Substitutions in an antibody Fv against an Actinomycetes protein

The target is an unannotated protein from an Actinomycetes bacterium, possibly just one domain of it: MIDDITMMIQAQRDAAWSEVARRLAHEIKNPLTPIQLSAERIKHKLGAKLNKDDTDVLNKAVATIVNQVDAMKGLSGDSSPWKLK

The starting Fv, numbered sequentially along each chain, is: VH: DVQLQESGPSLVKPSQTLSLTCSVTGDSVSRDSWSWIRKFPGNRLEYMGYVLSTGIIDYNPSLKSRISITRDTSKNQYYLDLNSVTTEDTATYYCANLDGEYWGQGTLVTVSA VL: DIVLTQSPATLSVTPGNSVSLSCRASQSVGGFLHWYQQKSHESPRLLIKFASQLESGIPSRFSGSGSGTDFTLSINSVETEDFGMYFCQQAYSLPFTFGGGTKLEIK

Structure prediction before any mutation:
């Protein structure tokens, strides 16, 4: 009985959270491509103008931005608006 | 003075794979992001997809089951593979950098039996 | 998909006159809208990036304006080399899309 109630509450909470995540993905997804491409452009246009140490910092920062944005886009990937948690 | 040049077959049969190469000179393929774009008869342009300098790839969802974009930094080239083509895939194919600053001259690919 | 509607489809102009080309997006693309020119048997040529930034090497008679959903490409004092197709392209949301084009032709 307690295990059944706990699983039902968990399922309801997961469904509600999935709907919230779906809506957040729609709101966030639209600006993600411009952010990712802007980071790539910064790397491409400015990277050759810096010394090695500053270029390494730039490349690491851009890679972080691009990879994190790509992970967020993956949450909303394929034909579904979002992949729900 | 970055230059791009498409190469590959001008005629492909239905159900086959269309494979194109973009050769890049004047910059390293690893330093920029690269795209494929096609123009259908009747002046309709379609963005097919891109590969970022970090290696991240995004495809037009209408093509995602059939398209592959890859690159080879040792040859300074990147590639388009489009599987299971039909006559609807007849178009002029362009390689370009992502920002649209540099374009190849375009190659007409006809899909016909 | 974000649909870009360009108007007019064809624009006839006498050289020396000025014209404006319209691009309307089905939803906001912010300022992430680019303009290309394409002449017969040539590759597209980037004219304007980010709605209003003139690309290096493009004559200053070209200018762009707008944001959100309504964008305009303006050509002051059209020259004979300006005739051809003009496309807008959004780079806000995947898939990136192009407008249907405006043909600029001699009157």
């Amino acid at each position: 009985m307690i295990d059944d109630i706990t699983m039902m509450i968990q399922a309801q909470r997961d469904a509600a959270w999935s709907e919230v995540a779906r809506r957040l993905a729609h709101e966030i997804k639209n600006p993600l491509t411009p952010i990712q491409l802007s980071a790539e452009r910064i790397k491409h246009k400015l990277g050759a103008k810096l010394n090695k140490d500053d270029t390494d910092v730039l490349n690491k920062a851009v890679a972080t931005i691009v990879n994190q944005v790509d992970a967020m886009k993956g949450l909303s990937g394929d034909s579904s608006p979002w992949k729900l948690k | 003075d970055v230059q791009l040049q498409e190469s590959g077959p001008s005629l492909v049969k239905p159900s086959q794979t269309l494979s194109l190469t973009c050769s890049v000179t004047g910059d390293s393929v690893s330093r920029d992001s690269w795209s494929w774009i096609r123009k259908f008869p009747g002046n309709r342009l379609e963005y097919m997809g891109y590969v970022l300098s970090t290696g991240i790839i995004d495809y037009n969802p209408s093509l995602k089951s059939r398209i592959s974009i890859t690159r080879d930094t040792s040859k300074n080239q990147y590639y388009l593979d489009l599987n299971s083509v039909t006559t609807e895939d007849t178009a002029t194919y362009y390689c370009a950098n992502l920002d649209g600053e540099y374009w190849g001259q375009g190659t007409l690919v006809t899909v016909s039996a | 998909d974000i649909v870009l509607t360009q108007s007019p489809a064809t624009l006839s102009v006498t050289p020396g006159n000025s014209v404006s080309l319209s691009c309307r997006a089905s939803q906001s693309v912010g300022g992430f809208l680019h303009w290309y020119q394409q002449k017969s048997h040539e590759s597209p040529r980037l004219l304007i990036k980010f709605a209003s930034q003139l690309e290096s090497g493009i004559p200053s008679r070209f200018s762009g304006s707008g944001s959100g959903t309504d964008f305009t490409l303006s050509i002051n004092s059209v020259e004979t080399e300006d005739f051809g197709m003009y496309f807008c392209q959004q780079a806000y949301s995947l898939p990136f899309t192009f407008g249907g084009g405006t043909k600029l032709e001699i009157k």

Nothing here is measured in a laboratory: the structures and the outcomes are all computed predictions.

Is predicted binding to the target enhanced by the mutant VH D27->K + VH D99->E + VL F50->Y? No, it is diminished. The substitutions reverse a charge in CDR-H1, lengthen an acid in CDR-H3 and add a hydroxyl to a ring in CDR-L2. Neither this mutant nor the starting Fv can be placed reliably on the target, so contacts offer no explanation. The starting Fv remains the template, the best design so far, from which the next mutant is made.

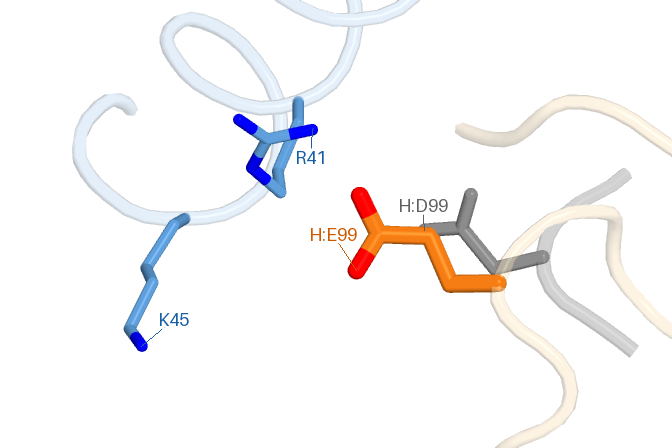
VH D99->E is shown with target R41 and K45, with the old side chain gray, the new one orange and target residues blue, as in every close-up. The close-ups each come from a single predicted structure, whose polar contacts are dashed; the text counts only contacts that most of the models share.

Would VH I56->R + VH L98->I + VL Y92->H be expected to bind less well than the template? Yes, less well. CDR-H2 trades a hydrophobic side chain for a positive one, a branch moves closer to the backbone in CDR-H3, and CDR-L3 gets a smaller ring. The binding geometry is still uncertain, leaving the cause open, and the template stays.

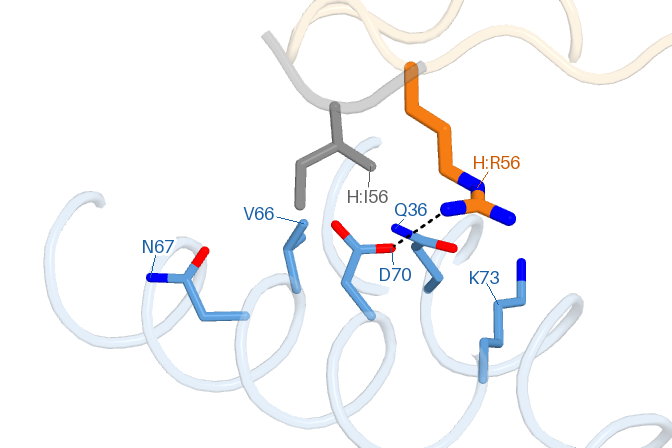
VH I56->R is shown with target Q36, V66, N67, D70 and K73.

Is VH L52->G + VH L98->Y + VL S93->T deleterious to modelled binding? Yes, it is deleterious. Glycine removes a side chain from CDR-H2, tyrosine adds bulk to CDR-H3, and threonine adds a methyl group to CDR-L3. Again there is no trustworthy complex to interpret, and nothing is carried forward.

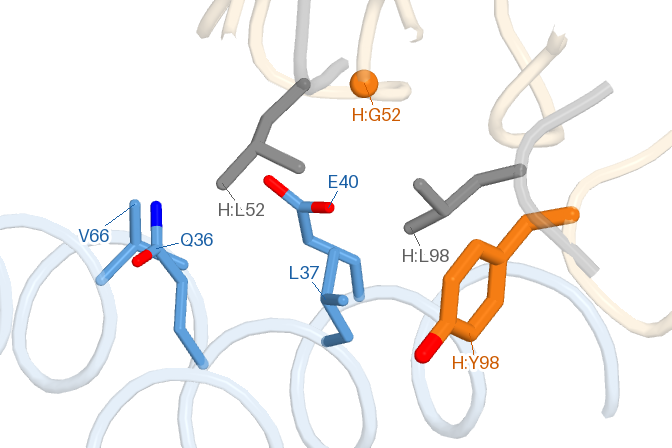
VH L52->G + VH L98->Y is shown with target Q36, L37, E40 and V66.

Does VH D27->E + VH T54->V + VL F32->Y make a better or a worse predicted binder? A better one, and a credible pose now emerges. In CDR-H1, VH E27 lies against target H44 and hydrogen-bonds to it, perhaps helped by glutamate's longer reach. In CDR-H2, VH V54 makes a backbone hydrogen bond to target E40 and nestles against target E40, A63 and V66, the last two being natural partners for a nonpolar side chain. In CDR-L1, VL Y32 rests on target P34. The credit cannot be divided, and all three enter the new template.

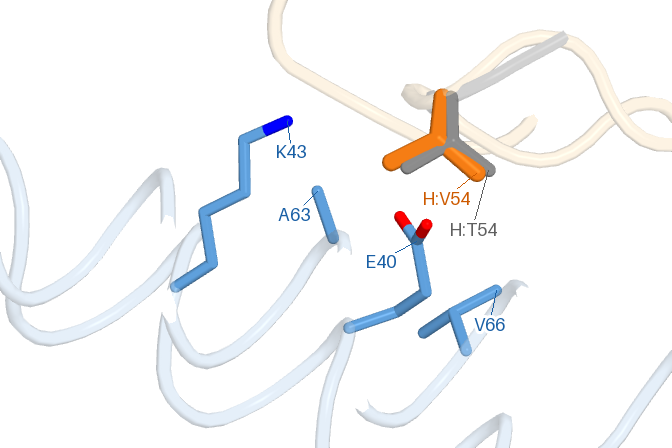
VH T54->V is shown with target E40, K43, A63 and V66.

Should we prioritize VH E27->L + VH Y50->L + VH E101->D when choosing which binders to make? No, predicted binding falls. Leucine at VH 27 has no side-chain hydrogen bond to offer and lets go of target H44. In CDR-H3, VH E101 forms a salt bridge with target K45, whereas the shorter aspartate only grazes target H44. In CDR-H2, VH Y50 brushes target T33, L37 and K73, and leucine brushes L37 alone. The pose also shifts, drawing VL toward target R41 and P34 while VH V54 loses target E40. The lost polar contacts plausibly outweigh the gains, and we keep the template.

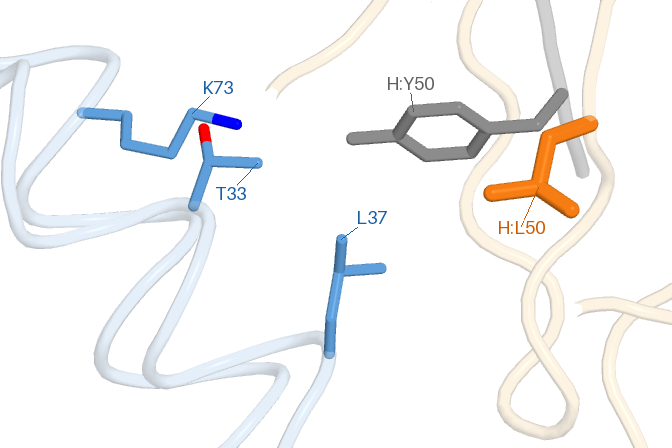
VH Y50->L is shown with target T33, L37 and K73.

Is computed binding enhanced by VH S33->M + VL A91->S? Yes, it is enhanced. VH S33, in CDR-H1, hydrogen-bonds to target E40; methionine gives that up and lies across target L37 and E40. Covering a leucine with a flexible hydrophobic chain may be worth more than the bond. However, VL 91 in CDR-L3 changes too, extending its faint contact with target P34 to T33 and L37. Elsewhere, VL Y92 reaches target N30, VH D32 loses a hydrogen bond to target H44, and VL K49 comes near the like-charged target K45. This mutant becomes the template.

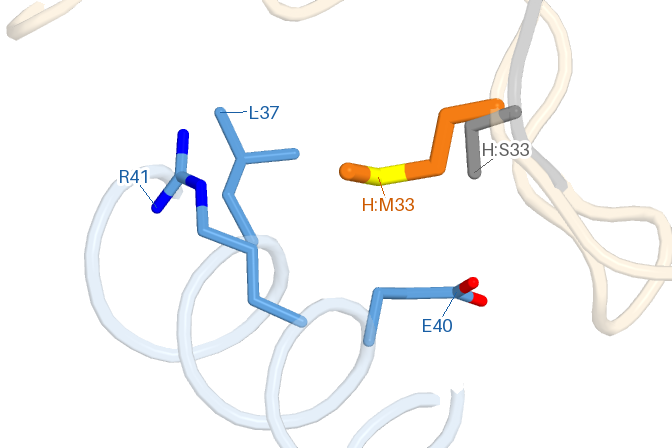
VH S33->M is shown with target L37, E40 and R41.

Would VH E27->W + VH I56->L + VL L94->F bind less well than the template? Yes, far less well by prediction. Tryptophan at VH 27 loses target H44, as leucine does, suggesting that hydrophobic bulk cannot replace glutamate's hydrogen bond. VH L56 keeps target V66 and D70 but drops N67, and VL F94 in CDR-L3 gives up glancing contacts with target T33 and K73. None is retained.

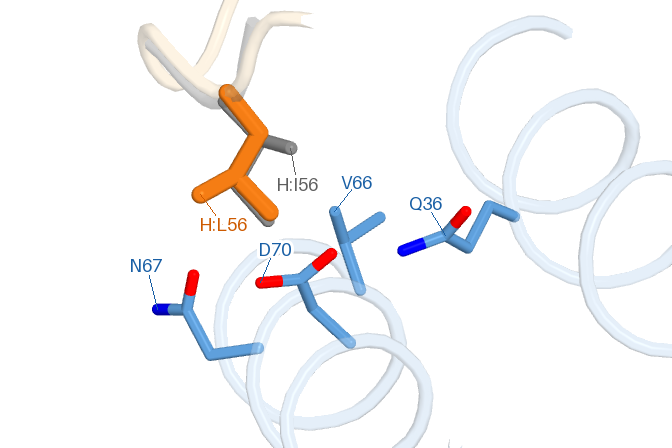
VH I56->L is shown with target Q36, V66, N67 and D70.

Is VH V54->T + VL Y32->N + VL F96->L deleterious to predicted binding? Yes, it is. Threonine at VH 54 adds a hydrogen bond to target E40 but loses target A63, while VL N32 still meets target P34. In CDR-L3, the ring of VL F96 covers target T33 and L37, whereas leucine only skims T33. VH D58 also loses its salt bridge to target K73. Thinner hydrophobic contact is a likely cost, and the template stands.

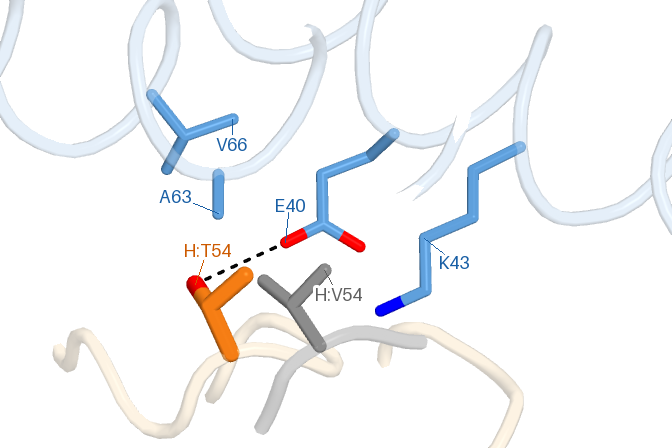
VH V54->T is shown with target E40, K43, A63 and V66.

Does VH D32->N + VH I56->V + VH D58->S turn the template into a better or a worse binder? A better binder, as modelled. VH N32 in CDR-H1 stays against target H44 and adds a hydrogen bond to it. The smaller VH V56 keeps target V66 and D70 while releasing N67. In CDR-H2, VH D58 pairs with target K73 but also sits near the negative target D70; serine engages neither. Relief of that repulsion may repay the lost salt bridge, and VL K49 no longer sits close to target K45 either. The three substitutions, untested separately, all join the template.

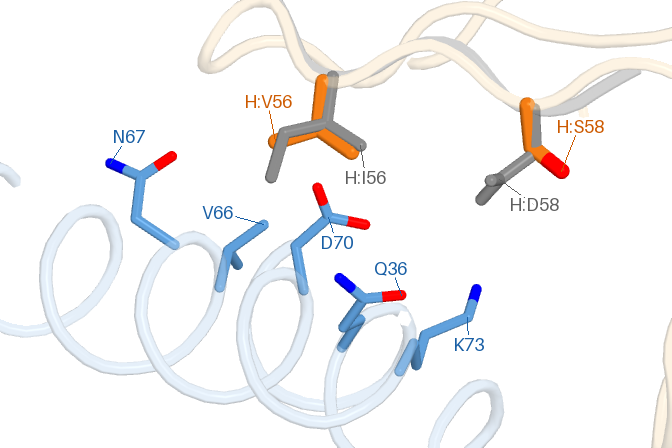
VH I56->V + VH D58->S is shown with target Q36, V66, N67, D70 and K73.

Should VH E27->D + VH M33->P be a priority to make? No, expected binding falls sharply. The shorter VH D27 hardly reaches target H44 and loses the hydrogen bond, so charge alone seems insufficient. VH P33 keeps target E40 but loses L37. Proline may also distort CDR-H1, where VH R31 no longer bonds to the backbone of target H44. We set both substitutions aside.

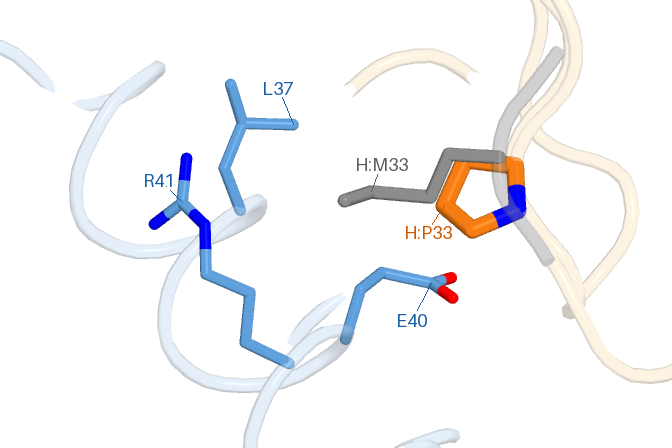
VH M33->P is shown with target L37, E40 and R41.

Is predicted binding enhanced by VH S53->Y + VL F96->E? No, it is greatly diminished, and the mutant has no dependable pose. In the template, VH S53 in CDR-H2 hydrogen-bonds to target E40 and K43, with a backbone bond to E40 as well, and tyrosine may be too large for that niche. Glutamate at VL 96 puts a charge where a ring covered target T33 and L37. Either could be responsible, and neither is kept.

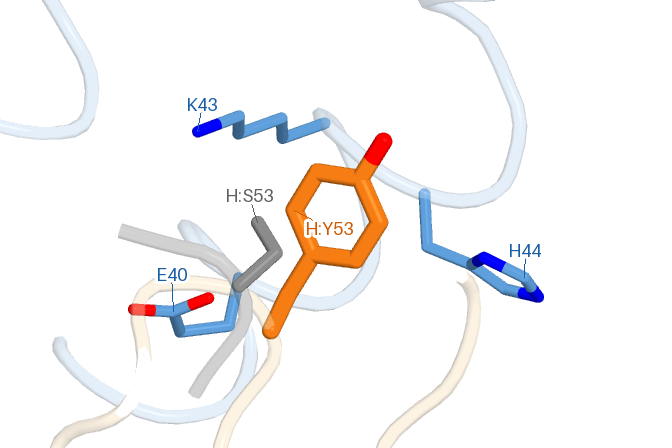
VH S53->Y is shown with target E40, K43 and H44.

Would we expect VH V54->I + VL F50->L + VL Y92->W to bind less well than the template? Yes, less well in the prediction. VH I54 preserves the backbone bond to target E40 and the contact with V66, but loses A63. VL F50 lies against target R41, a favorable pairing of aromatic ring and arginine that leucine does not reproduce. VL W92 holds target P31 and P34 but loses N30. Each substitution sheds contact, even the two that add bulk, and the template is unchanged.

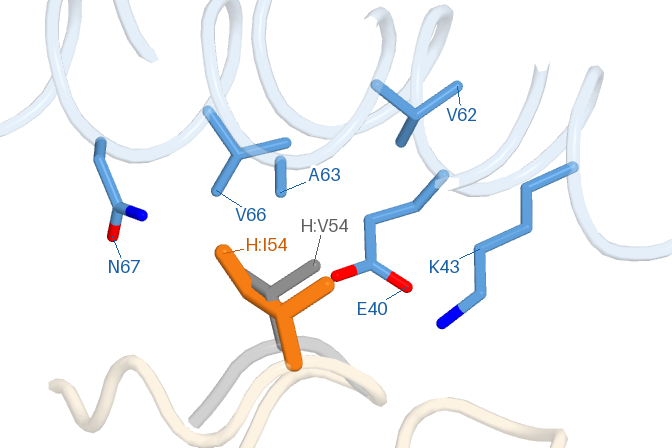
VH V54->I is shown with target E40, K43, V62, A63, V66 and N67.

Is VH M33->I + VL S91->N deleterious to computed binding? Yes, deleterious. VH I33 is hydrophobic, yet it meets only target E40 and misses L37, suggesting that methionine's reach matters. VL N91 remains marginal, grazing target T33, L37 and R41, and VH E27 fits less snugly against target H44. The template stays.

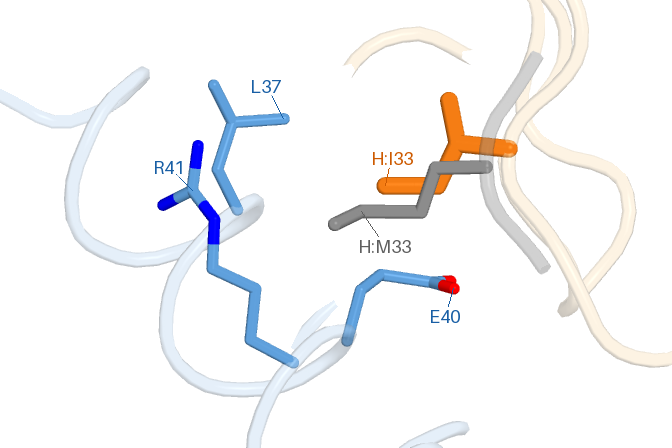
VH M33->I is shown with target L37, E40 and R41.

Does VH M33->Y + VL Y32->V + VL F50->R give a better or a worse binder? A far worse predicted binder. VH Y33 contacts target E40, R41 and H44 but abandons L37, and VL V32 scarcely meets target P34. VL R50 sets a positive charge beside target R41, where repulsion is likely, and VH D99 loses its close packing against that same arginine. Nothing carries forward.

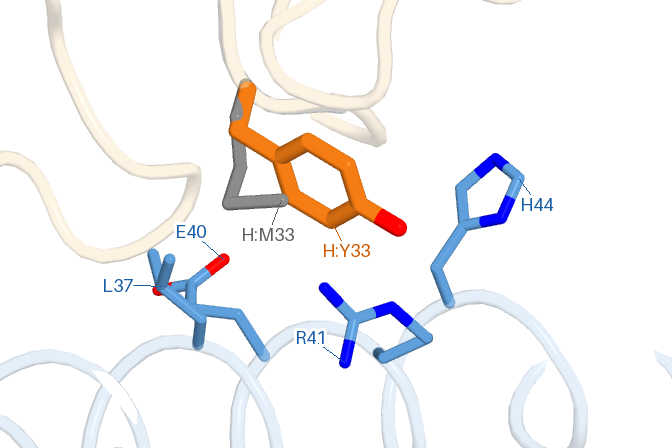
VH M33->Y is shown with target L37, E40, R41 and H44.

Should we prioritize VH L98->I + VL L94->M? There is no particular reason to, as predicted binding is about the same. Either isomer at VH 98 sits against target L37, and VL 94 stays peripheral, with methionine brushing target T33 but no longer K73. These conservative substitutions appear tolerated together, but we keep the template.

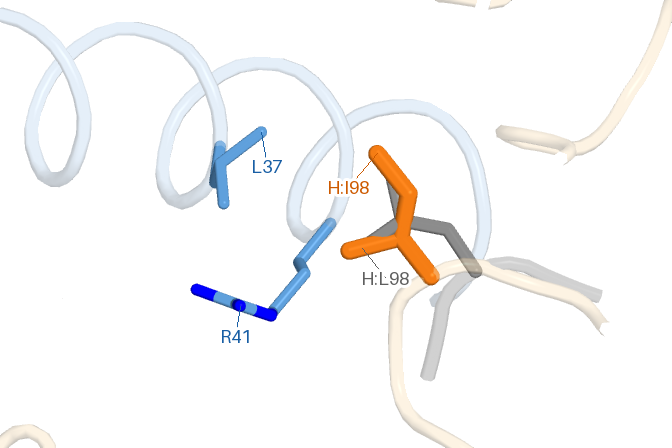
VH L98->I is shown with target L37 and R41.

Is modelled binding enhanced by VH D99->S + VL Y32->L? No, it is much diminished, and the Fv can no longer be placed with confidence. In the template, VH D99 lies against target R41 and forms a salt bridge with it, which neutral serine cannot do. Leucine at VL 32 removes the flat ring that rests on target P34. Both losses are plausible causes, and the mutant is dropped.

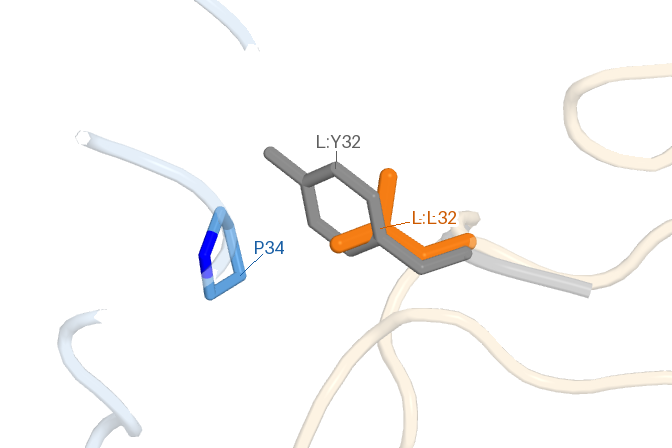
VL Y32->L is shown with target P34, with the mutant laid onto the template's pose.

Would VH L52->I + VH S53->R bind less well than the template? Yes, it is predicted to bind far less well, with no reliable pose. VH L52 normally leans on target E40, and isoleucine changes its shape. Arginine at VH 53 might seem a good partner for that acid, but it replaces serine's compact hydrogen bonding with a long positive side chain near target K43. As with tyrosine there, crowding is a reasonable guess, though neither is tested alone. The template stands.

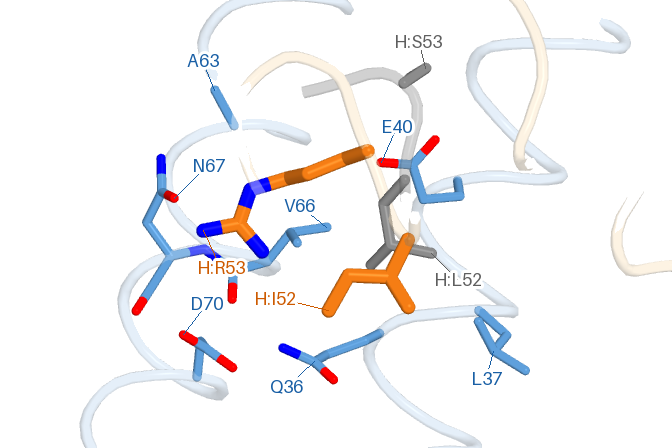
VH L52->I + VH S53->R is shown with target Q36, L37, E40, A63, V66, N67 and D70, with the mutant laid onto the template's pose.

The best design overall thus carries VH D27->E + VH D32->N + VH S33->M + VH T54->V + VH I56->V + VH D58->S + VL F32->Y + VL A91->S. It is predicted to bind far better than the starting Fv, with moderate confidence in its interface: VH: DVQLQESGPSLVKPSQTLSLTCSVTGESVSRNMWSWIRKFPGNRLEYMGYVLSVGVISYNPSLKSRISITRDTSKNQYYLDLNSVTTEDTATYYCANLDGEYWGQGTLVTVSA VL: DIVLTQSPATLSVTPGNSVSLSCRASQSVGGYLHWYQQKSHESPRLLIKFASQLESGIPSRFSGSGSGTDFTLSINSVETEDFGMYFCQQSYSLPFTFGGGTKLEIK

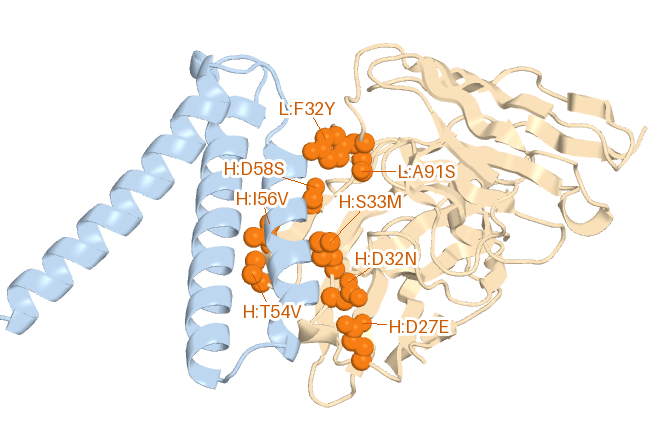
The whole final complex is shown with the target pale blue, the binder pale orange and the side chains that differ from the start as orange spheres.

What, then, does this target want? Since the substitutions come in groups, each preference is an inference. The predictions favor hydrogen-bonding partners for target H44 at VH E27, R31 and N32, a small polar VH S53 beside target E40 and K43, and an acidic VH D99 with an aromatic VL F50 around target R41. They favor hydrophobic cover for target L37 from a long, flexible VH M33, leucine or isoleucine at VH 98, and VL F96. Compact valines at VH 54 and 56 suit the patch around target V66, while tyrosines at VL 32 and 92 suit target P34. The predictions disfavor bulk at VH 53, shorter or hydrophobic side chains at VH 27, replacements at VH 33 that miss target L37, loss of the VL rings, and like charges beside target R41 or D70.